User: The target is a DUF4188 domain-containing protein, and the site mixes greasy leucine, valine and tryptophan side chains with charged lysines and polar backbone. How can a small helical binder cover such a surface without stranding polar groups away from water?

Target sequence: MKKNRVAVKPDAPLAVFIIGVKINKLWAVHSWLKSVLAMKPMVDELYRNKEELGFYHTEYYLSWRGVTLVQYWKSNEAIMSYSRGKKHTKAYKLFYQTAAANTSLGIFHEAYSIEPNQYHSLYVNMPESGLLKALENN

Starting minibinder, 69 residues: NPEVDILAGMAFVLFIAKARENGIELNDALDDYLDSFERQIAAVTDPELLRLLERFAEVFAENVERYRQ

Structure prediction before any mutation:
Amino acid sequence: MKKNRVAVKPDAPLAVFIIGVKINKLWAVHSWLKSVLAMKPMVDELYRNKEELGFYHTEYYLSWRGVTLVQYWKSNEAIMSYSRGKKHTKAYKLFYQTAAANTSLGIFHEAYSIEPNQYHSLYVNMPESGLLKALENN
Amino acid sequence: NPEVDILAGMAFVLFIAKARENGIELNDALDDYLDSFERQIAAVTDPELLRLLERFAEVFAENVERYRQ
């Protein structure tokens, strides 16, 4: 856990990819369980190929109605290349296909390009996480 | 599959929160949800999904037991 810190602002651009699911029909576990579980292999696939893909880090945020991933990437182009199925996308495609066809789930994703000097961070009594962990590992 | 265990625990917490938010009798809501697993399991033919669903139901029931003690 790091004590009070001011994060270093990198010179390079950064992209943030937010992907999430919402469980609309909590009672119908059989209809959503497999789809939600497919998120883990998708993230594992990213880490196995992170340098080639330009993937940096994923943070998981659990809510009482869903799971949201905040991901840090080298660039929006890297995200787009991955999502278009050019390489290492088997788990991503499985997740998308099962989740999108399933009315017991809602899914969304958003991608943002961030210019250098357009972000900063502060961590107080936090473990290494988020942007700090994304930049430290790359 | 430890992810199933996590999801079952989350579902349990959501049930507690939902029952309190709506003023629903908690034990009735938990029993209804537990009962629904038998119907859901009976409707599943995919062996992989069946194993995952059975584990989910087992862990959820364990959380209910712990809570009631």
């Amino acid at each position: 856990m790091k004590k009070n810190r001011v994060a270093v602002k990198p010179d390079a651009p950064l992209a943030v990819f937010i992907i999430g699911v919402k469980i609309n029909k909590l009672w119908a576990v059989h209809s959503w369980l497999k789809s939600v579980l497919a998120m883990k292999p998708m993230v594992d696939e990213l880490y196995r190929n992170k340098e080639e893909l330009g993937f940096y880090h994923t943070e998981y945020y659990l809510s009482w109605r869903g799971v949201t991933l905040v991901q840090y990437w080298k660039s929006n182009e890297a995200i787009m290349s991955y999502s278009r199925g050019k390489k290492h996308t088997k788990a991503y495609k499985l997740f998308y296909q099962t989740a999108a066809a399933n009315t017991s789930l809602g899914i969304f994703h958003e991608a943002y390009s961030i210019e250098p000097n357009q972000y900063h961070s502060l961590y107080v009594n936090m473990p290494e996480s988020g942007l700090l962990k994304a930049l430290e590992n790359n | 599959n430890p992810e199933v265990d996590i999801l079952a625990g989350m579902a349990f917490v959501l049930f507690i929160a939902k029952a309190r938010e709506n003023g629903i009798e908690l034990n009735d809501a938990l029993d209804d949800y537990l009962d629904s697993f038998e119907r859901q399991i009976a409707a599943v033919t995919d062996p992989e999904l069946l194993r995952l669903l059975e584990r989910f139901a087992e862990v959820f029931a364990e959380n209910v037991e712990r809570y009631r003690q």

Reply: The starting design spreads the job over three helices. The first lies against target residues including Leu37, Lys40 and Trp64, the second meets the target stretch from Leu26 to His30, and the third rests on the target helix around Leu33. All structures and binding effects described here are computed predictions, with no measurement behind them. Each candidate is compared with the parent, meaning the best design so far, and every edit is in the binder.

User: Imagine a candidate that differs from the start only by N1E. How would its affinity compare?

Reply: Predicted affinity is comparable. Binder Asn1, at the tip of the chain, only grazes target Leu37, and glutamate finds no lasting partner, so there seems little to gain or lose. The start remains the parent.

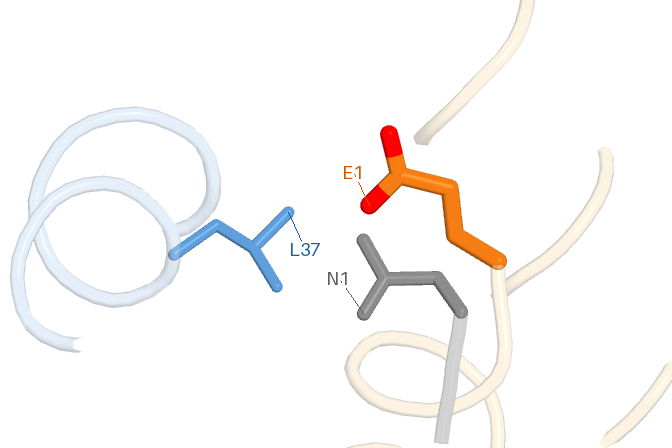
N1E near target Leu37, with the old side chain gray, the new one orange and the target's residues blue. Only one of the repeated predictions is pictured each time, with dashes for its possible hydrogen bonds; the description keeps to bonds found in a majority of the models.

User: Gain, loss or no change from E3K?

Reply: A predicted loss, so Glu3 stays. This first-helix glutamate lies against target Lys40, and with lysine in its place the binder cannot be positioned reliably. Putting one positive charge beside another is the likely cause.

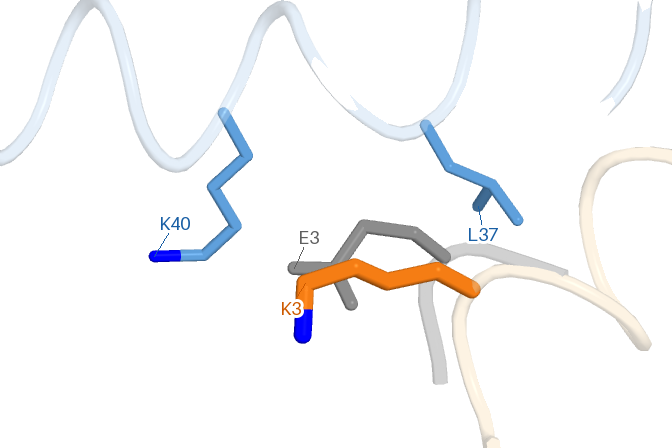
E3K with target Leu37 and Lys40.

User: Summarise the binding consequence of E21L.

Reply: Modelled binding is essentially unaltered. Glutamate and leucine alike only skim target Trp64 from the first helix. Binder Lys18 picks up a contact with target Trp27, but that brings no clear benefit, and the parent stands.

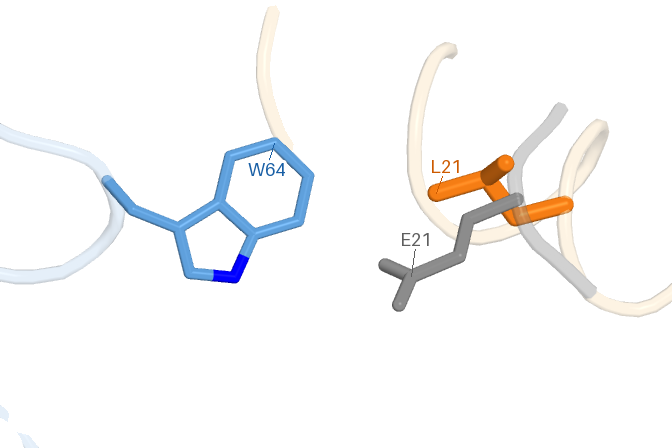
E21L with target Trp64.

User: Could you say whether Y67F is favourable for binding?

Reply: It is predicted to be neutral, and is not kept. Neither ring makes a steady contact with the target from this third-helix position, which probably explains why removing the hydroxyl matters so little.

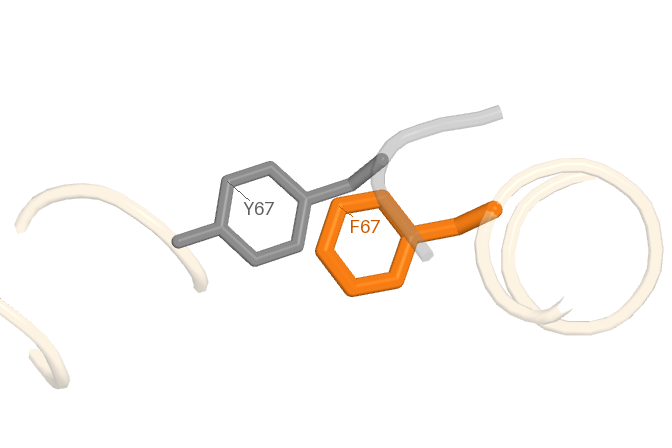
Y67F, with no target residue close enough to be drawn.

User: Does L14M make this a better binder?

Reply: No, it is predicted to be about the same. Binder Leu14, in the first helix, rests against target Trp64, and the similarly sized, hydrophobic methionine does likewise. Binder Gln40 adds a contact with target Val29, to no evident effect. The parent keeps leucine.

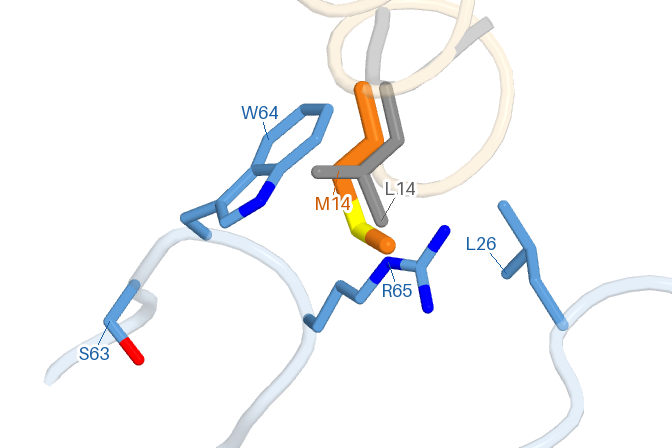
L14M with target Leu26, Ser63, Trp64 and Arg65.

User: Suppose the only difference from the parent is L53W. How would affinity compare?

Reply: Predicted affinity is far lower, and the edit is dropped. Binder Leu53 sits against target Val29 and His30 from the third helix. The candidate has no dependable bound arrangement to inspect, but tryptophan's double ring is probably too big for the space leucine fills.

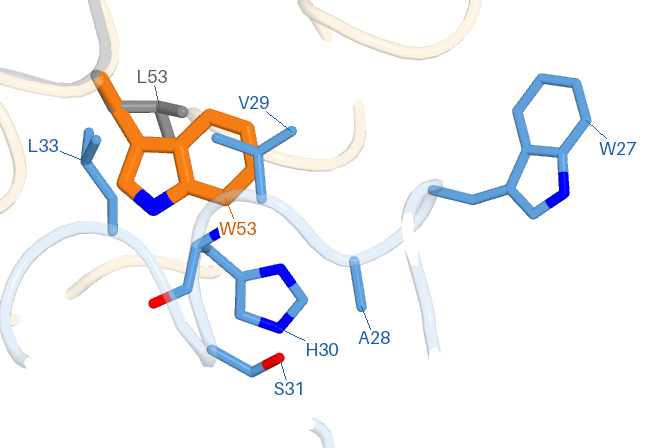
L53W laid onto the parent's pose, with target Trp27, Ala28, Val29, His30, Ser31 and Leu33.

User: Is Q40T a gain, a loss or no change?

Reply: A large computed loss, so Gln40 stays. From the second helix, this glutamine hydrogen-bonds to the target backbone at Trp27, Val29 and His30, bonds to the His30 side chain too, and lies against Ala28 and His30. With threonine, the binder's placement becomes uncertain. Threonine is polar, but presumably too short to reproduce the amide's network.

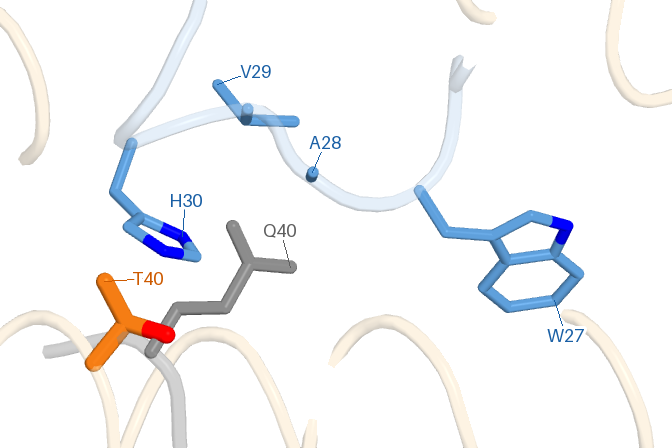
Q40T with target Trp27, Ala28, Val29 and His30.

User: Sum up what F37Y does to binding.

Reply: It reduces predicted binding and is not kept. Binder Phe37, in the second helix, covers target Val29. Tyrosine may push a hydroxyl into a greasy spot with no partner for it, though the candidate's modelled complex is too uncertain to confirm that.

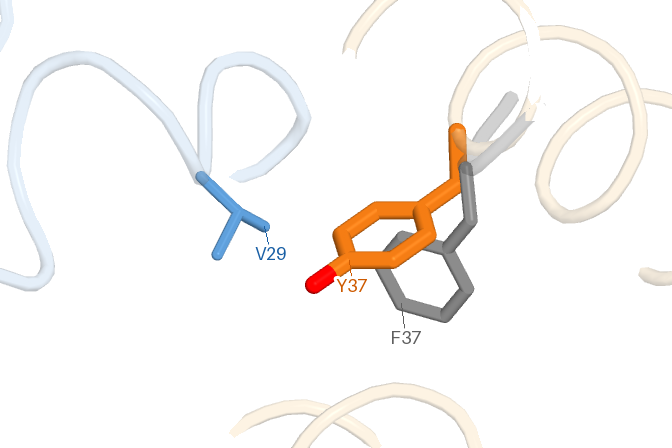
F37Y with target Val29.

User: Is L14G a favourable change?

Reply: Yes, the prediction is favourable, and this candidate becomes the parent. Where binder Leu14 presses on target Trp64, glycine only brushes that residue and target Leu26, while binder Met10 gains a contact with target Ser63. Glycine usually costs a helix some stability, so the benefit may come from giving this target loop room to settle against the first helix.

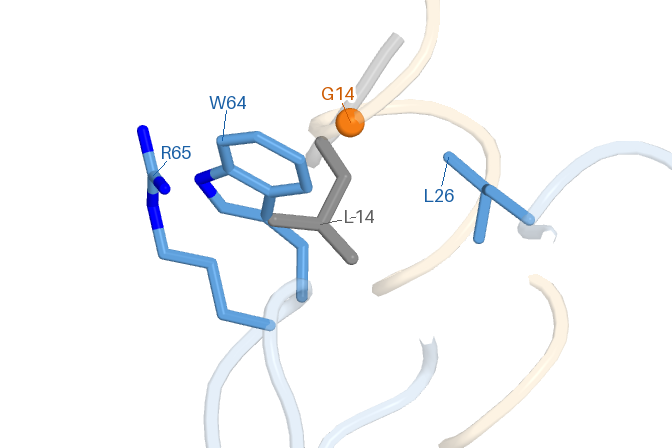
L14G with target Leu26, Trp64 and Arg65.

User: Does F56D improve the binder?

Reply: No, it is predicted to be far worse, and the parent stands. Binder Phe56, in the third helix, nestles among target Val29, Trp32 and Leu33. With aspartate, no convincing complex emerges. The edit removes a broad nonpolar surface and would probably bury a charge, which is costly to strip of water.

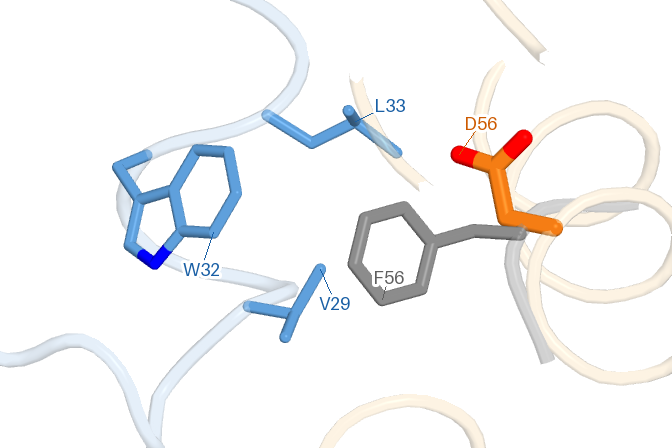
F56D laid onto the parent's pose, with target Val29, Trp32 and Leu33.

User: Picture the parent with G14Q alone. How does its affinity compare?

Reply: Expected affinity is lower, so Gly14 stays. Glutamine restores direct packing on target Trp64, but binder Met10 loses its contact with target Ser63. This fits the idea that a side chain here holds the target loop away from the rest of the helix.

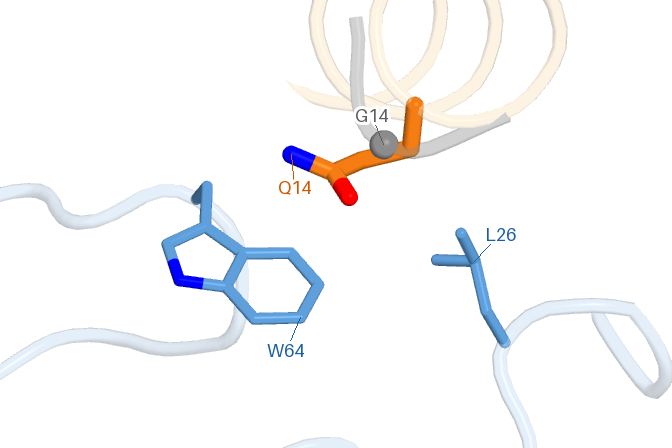
G14Q with target Leu26 and Trp64.

User: Gain, loss or no change with E48W?

Reply: A large predicted loss, and the edit is dropped. In the parent, binder Glu48, early in the third helix, forms a salt bridge with target Lys34. Tryptophan can lie along that lysine but cannot pair with its charge, which probably accounts for the decline. An added contact between binder Gln40 and target Val29 does not make up for it.

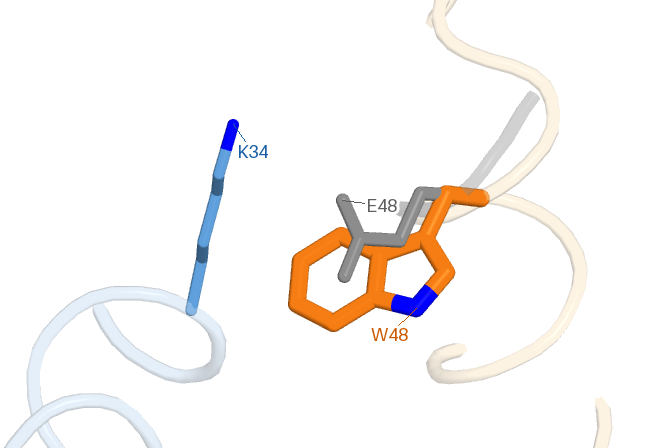
E48W with target Lys34.

User: What is the consequence of F56Y for binding?

Reply: Modelled binding is enhanced, and F56Y joins L14G in the parent. Tyrosine keeps the ring against target Val29, Trp32 and Leu33, so the position apparently accepts some polarity if the aromatic surface remains. The contacts do not explain the gain, however. No new hydrogen bond appears, and binder Met10 and Ala17 lose their packing on target Leu62 and Trp64, respectively.

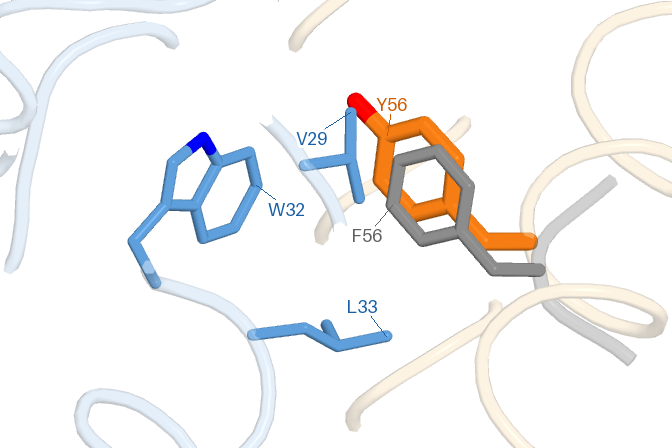
F56Y with target Val29, Trp32 and Leu33.

User: Would V4I be favourable?

Reply: No, it is computed to be unfavourable, so Val4 stays. Both side chains meet target Leu37 from the first helix, and binder Met10 regains target Leu62. Isoleucine's extra carbon may fit less comfortably, but the contacts show no clear cause.

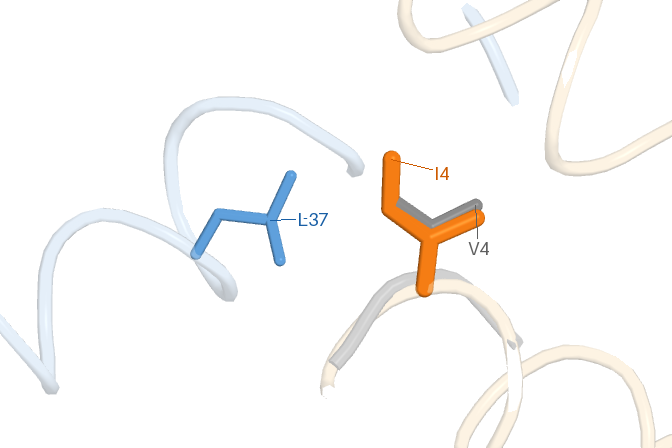
V4I with target Leu37.

User: Does E3R make a better binder?

Reply: No, a worse one by prediction, and Glu3 is retained. Arginine still lies against target Lys40, but brings a positive charge close to it. With lysine also faring worse at this binder position, repulsion is a reasonable explanation for both results.

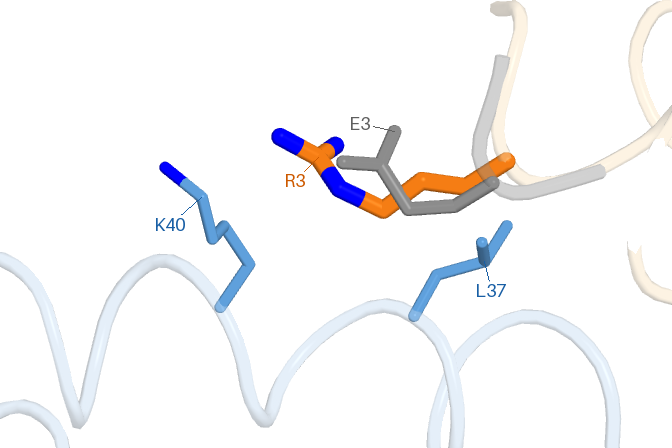
E3R with target Leu37 and Lys40.

User: Imagine changing the parent only by G14A. What happens to affinity?

Reply: Predicted affinity is lower, and glycine stays. Alanine packs against target Trp64, which binder Gly14 hardly reaches, and binder Met10 picks up target Leu62. More contact need not mean a better fit, and even a methyl group seems to take up room that the target's tryptophan could use.

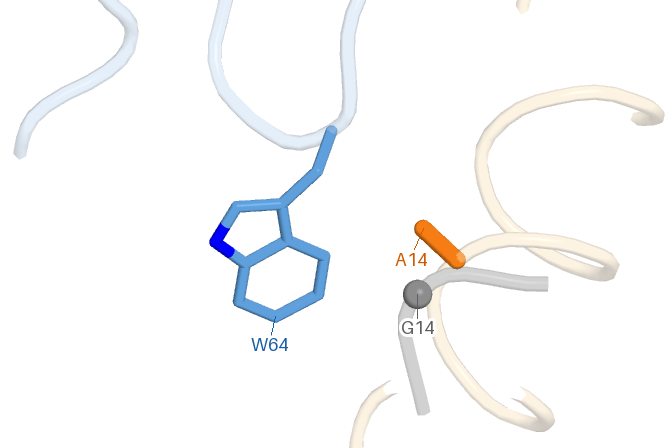
G14A with target Trp64.

User: Does Q40M bring a gain, a loss or no change?

Reply: A large loss in predicted binding, so the parent stands. Methionine touches target Val29 and His30 but makes none of glutamine's hydrogen bonds. Binder Tyr33 also loses its bond to the backbone of target Leu26, while binder Met10 gains target Leu62. Threonine offers polarity without reach and methionine reach without an amide, which suggests that this position needs both.

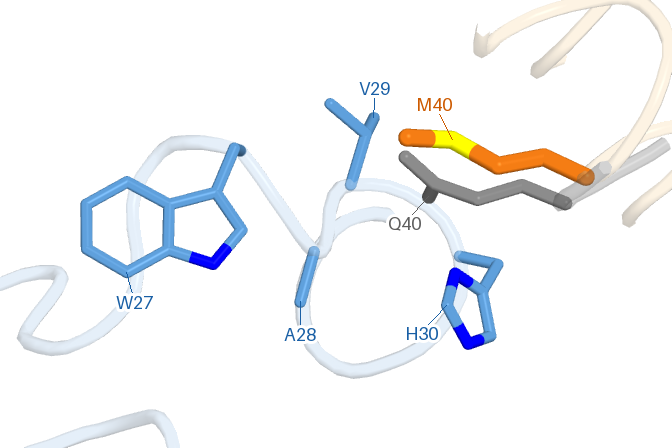
Q40M with target Trp27, Ala28, Val29 and His30.

User: Summarise the effect of S36T on binding.

Reply: Computed binding is sharply reduced, and Ser36 stays. This second-helix serine makes only glancing contact with target Trp27, and the candidate cannot be placed with confidence. Threonine's branch might crowd the interface or strain the helix, but so light a contact does not explain so large an effect.

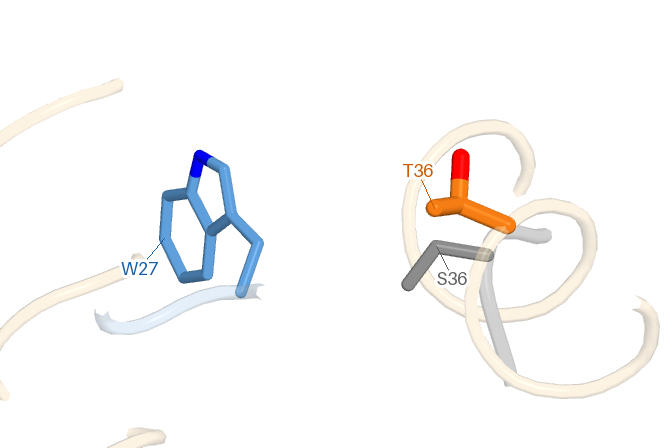
S36T with target Trp27.

User: Could you say whether F15V is a favourable edit?

Reply: Yes, it is predicted to be favourable, and it is carried forward. Binder Phe15, in the first helix, contacts target Leu26 and Trp27, whereas valine keeps only Trp27. Meanwhile, binder Met10 gains target Leu62, and binder Val13 and Ala17 come against target Trp64. The smaller side chain plausibly lets the helix seat more closely, trading a local contact for packing along its length.

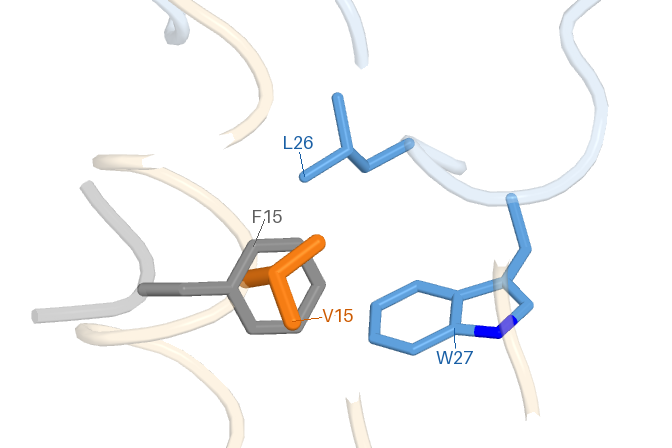
F15V with target Leu26 and Trp27.

User: Which design comes out best overall?

Reply: The one carrying L14G+F15V+F56Y. It is predicted to bind far better than the start, and its interface is modelled with confidence.

Final sequence: NPEVDILAGMAFVGVIAKARENGIELNDALDDYLDSFERQIAAVTDPELLRLLERYAEVFAENVERYRQ

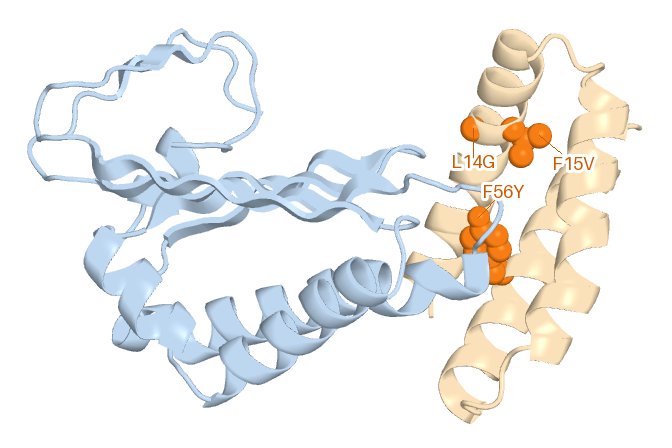
The whole final complex, with the target pale blue, the binder pale orange and the side chains that differ from the start (L14G+F15V+F56Y) as orange spheres.

User: What does this target want from a binder?

Reply: The predictions favour a closely fitted hydrophobic centre. Binder Phe37, Leu53 and Tyr56 gather around target Val29, with Tyr56 extending to target Trp32 and Leu33, while binder Val4, Leu7 and Leu52 cover target Leu37. Binder position 56 suits an aromatic ring, with tyrosine the best of those tried, but position 37 prefers phenylalanine to tyrosine.

They also favour specific polar partners beside that centre. Binder Gln40 supplies a long amide to the target backbone from Trp27 to His30. Acidic side chains suit the lysines, with binder Glu3 beside target Lys40 and binder Asp46 and Glu48 paired with target Lys34. In the final model, binder Tyr33 bonds to the backbone of target Leu26 and binder Asp32 to target Trp27, although no edit tests those two binder residues, or Leu7, Asp46 and Leu52.

Facing target Trp27 and Trp64, the predictions favour small side chains, glycine at binder position 14 and valine at 15, apparently so that neighbours such as Met10, Val13 and Ala17 can do the packing. They argue against giving the binder a positive charge at 3, aspartate at 56, tryptophan in place of the salt bridge at 48, threonine or methionine at 40, or extra bulk at 4, 14, 36 and 53.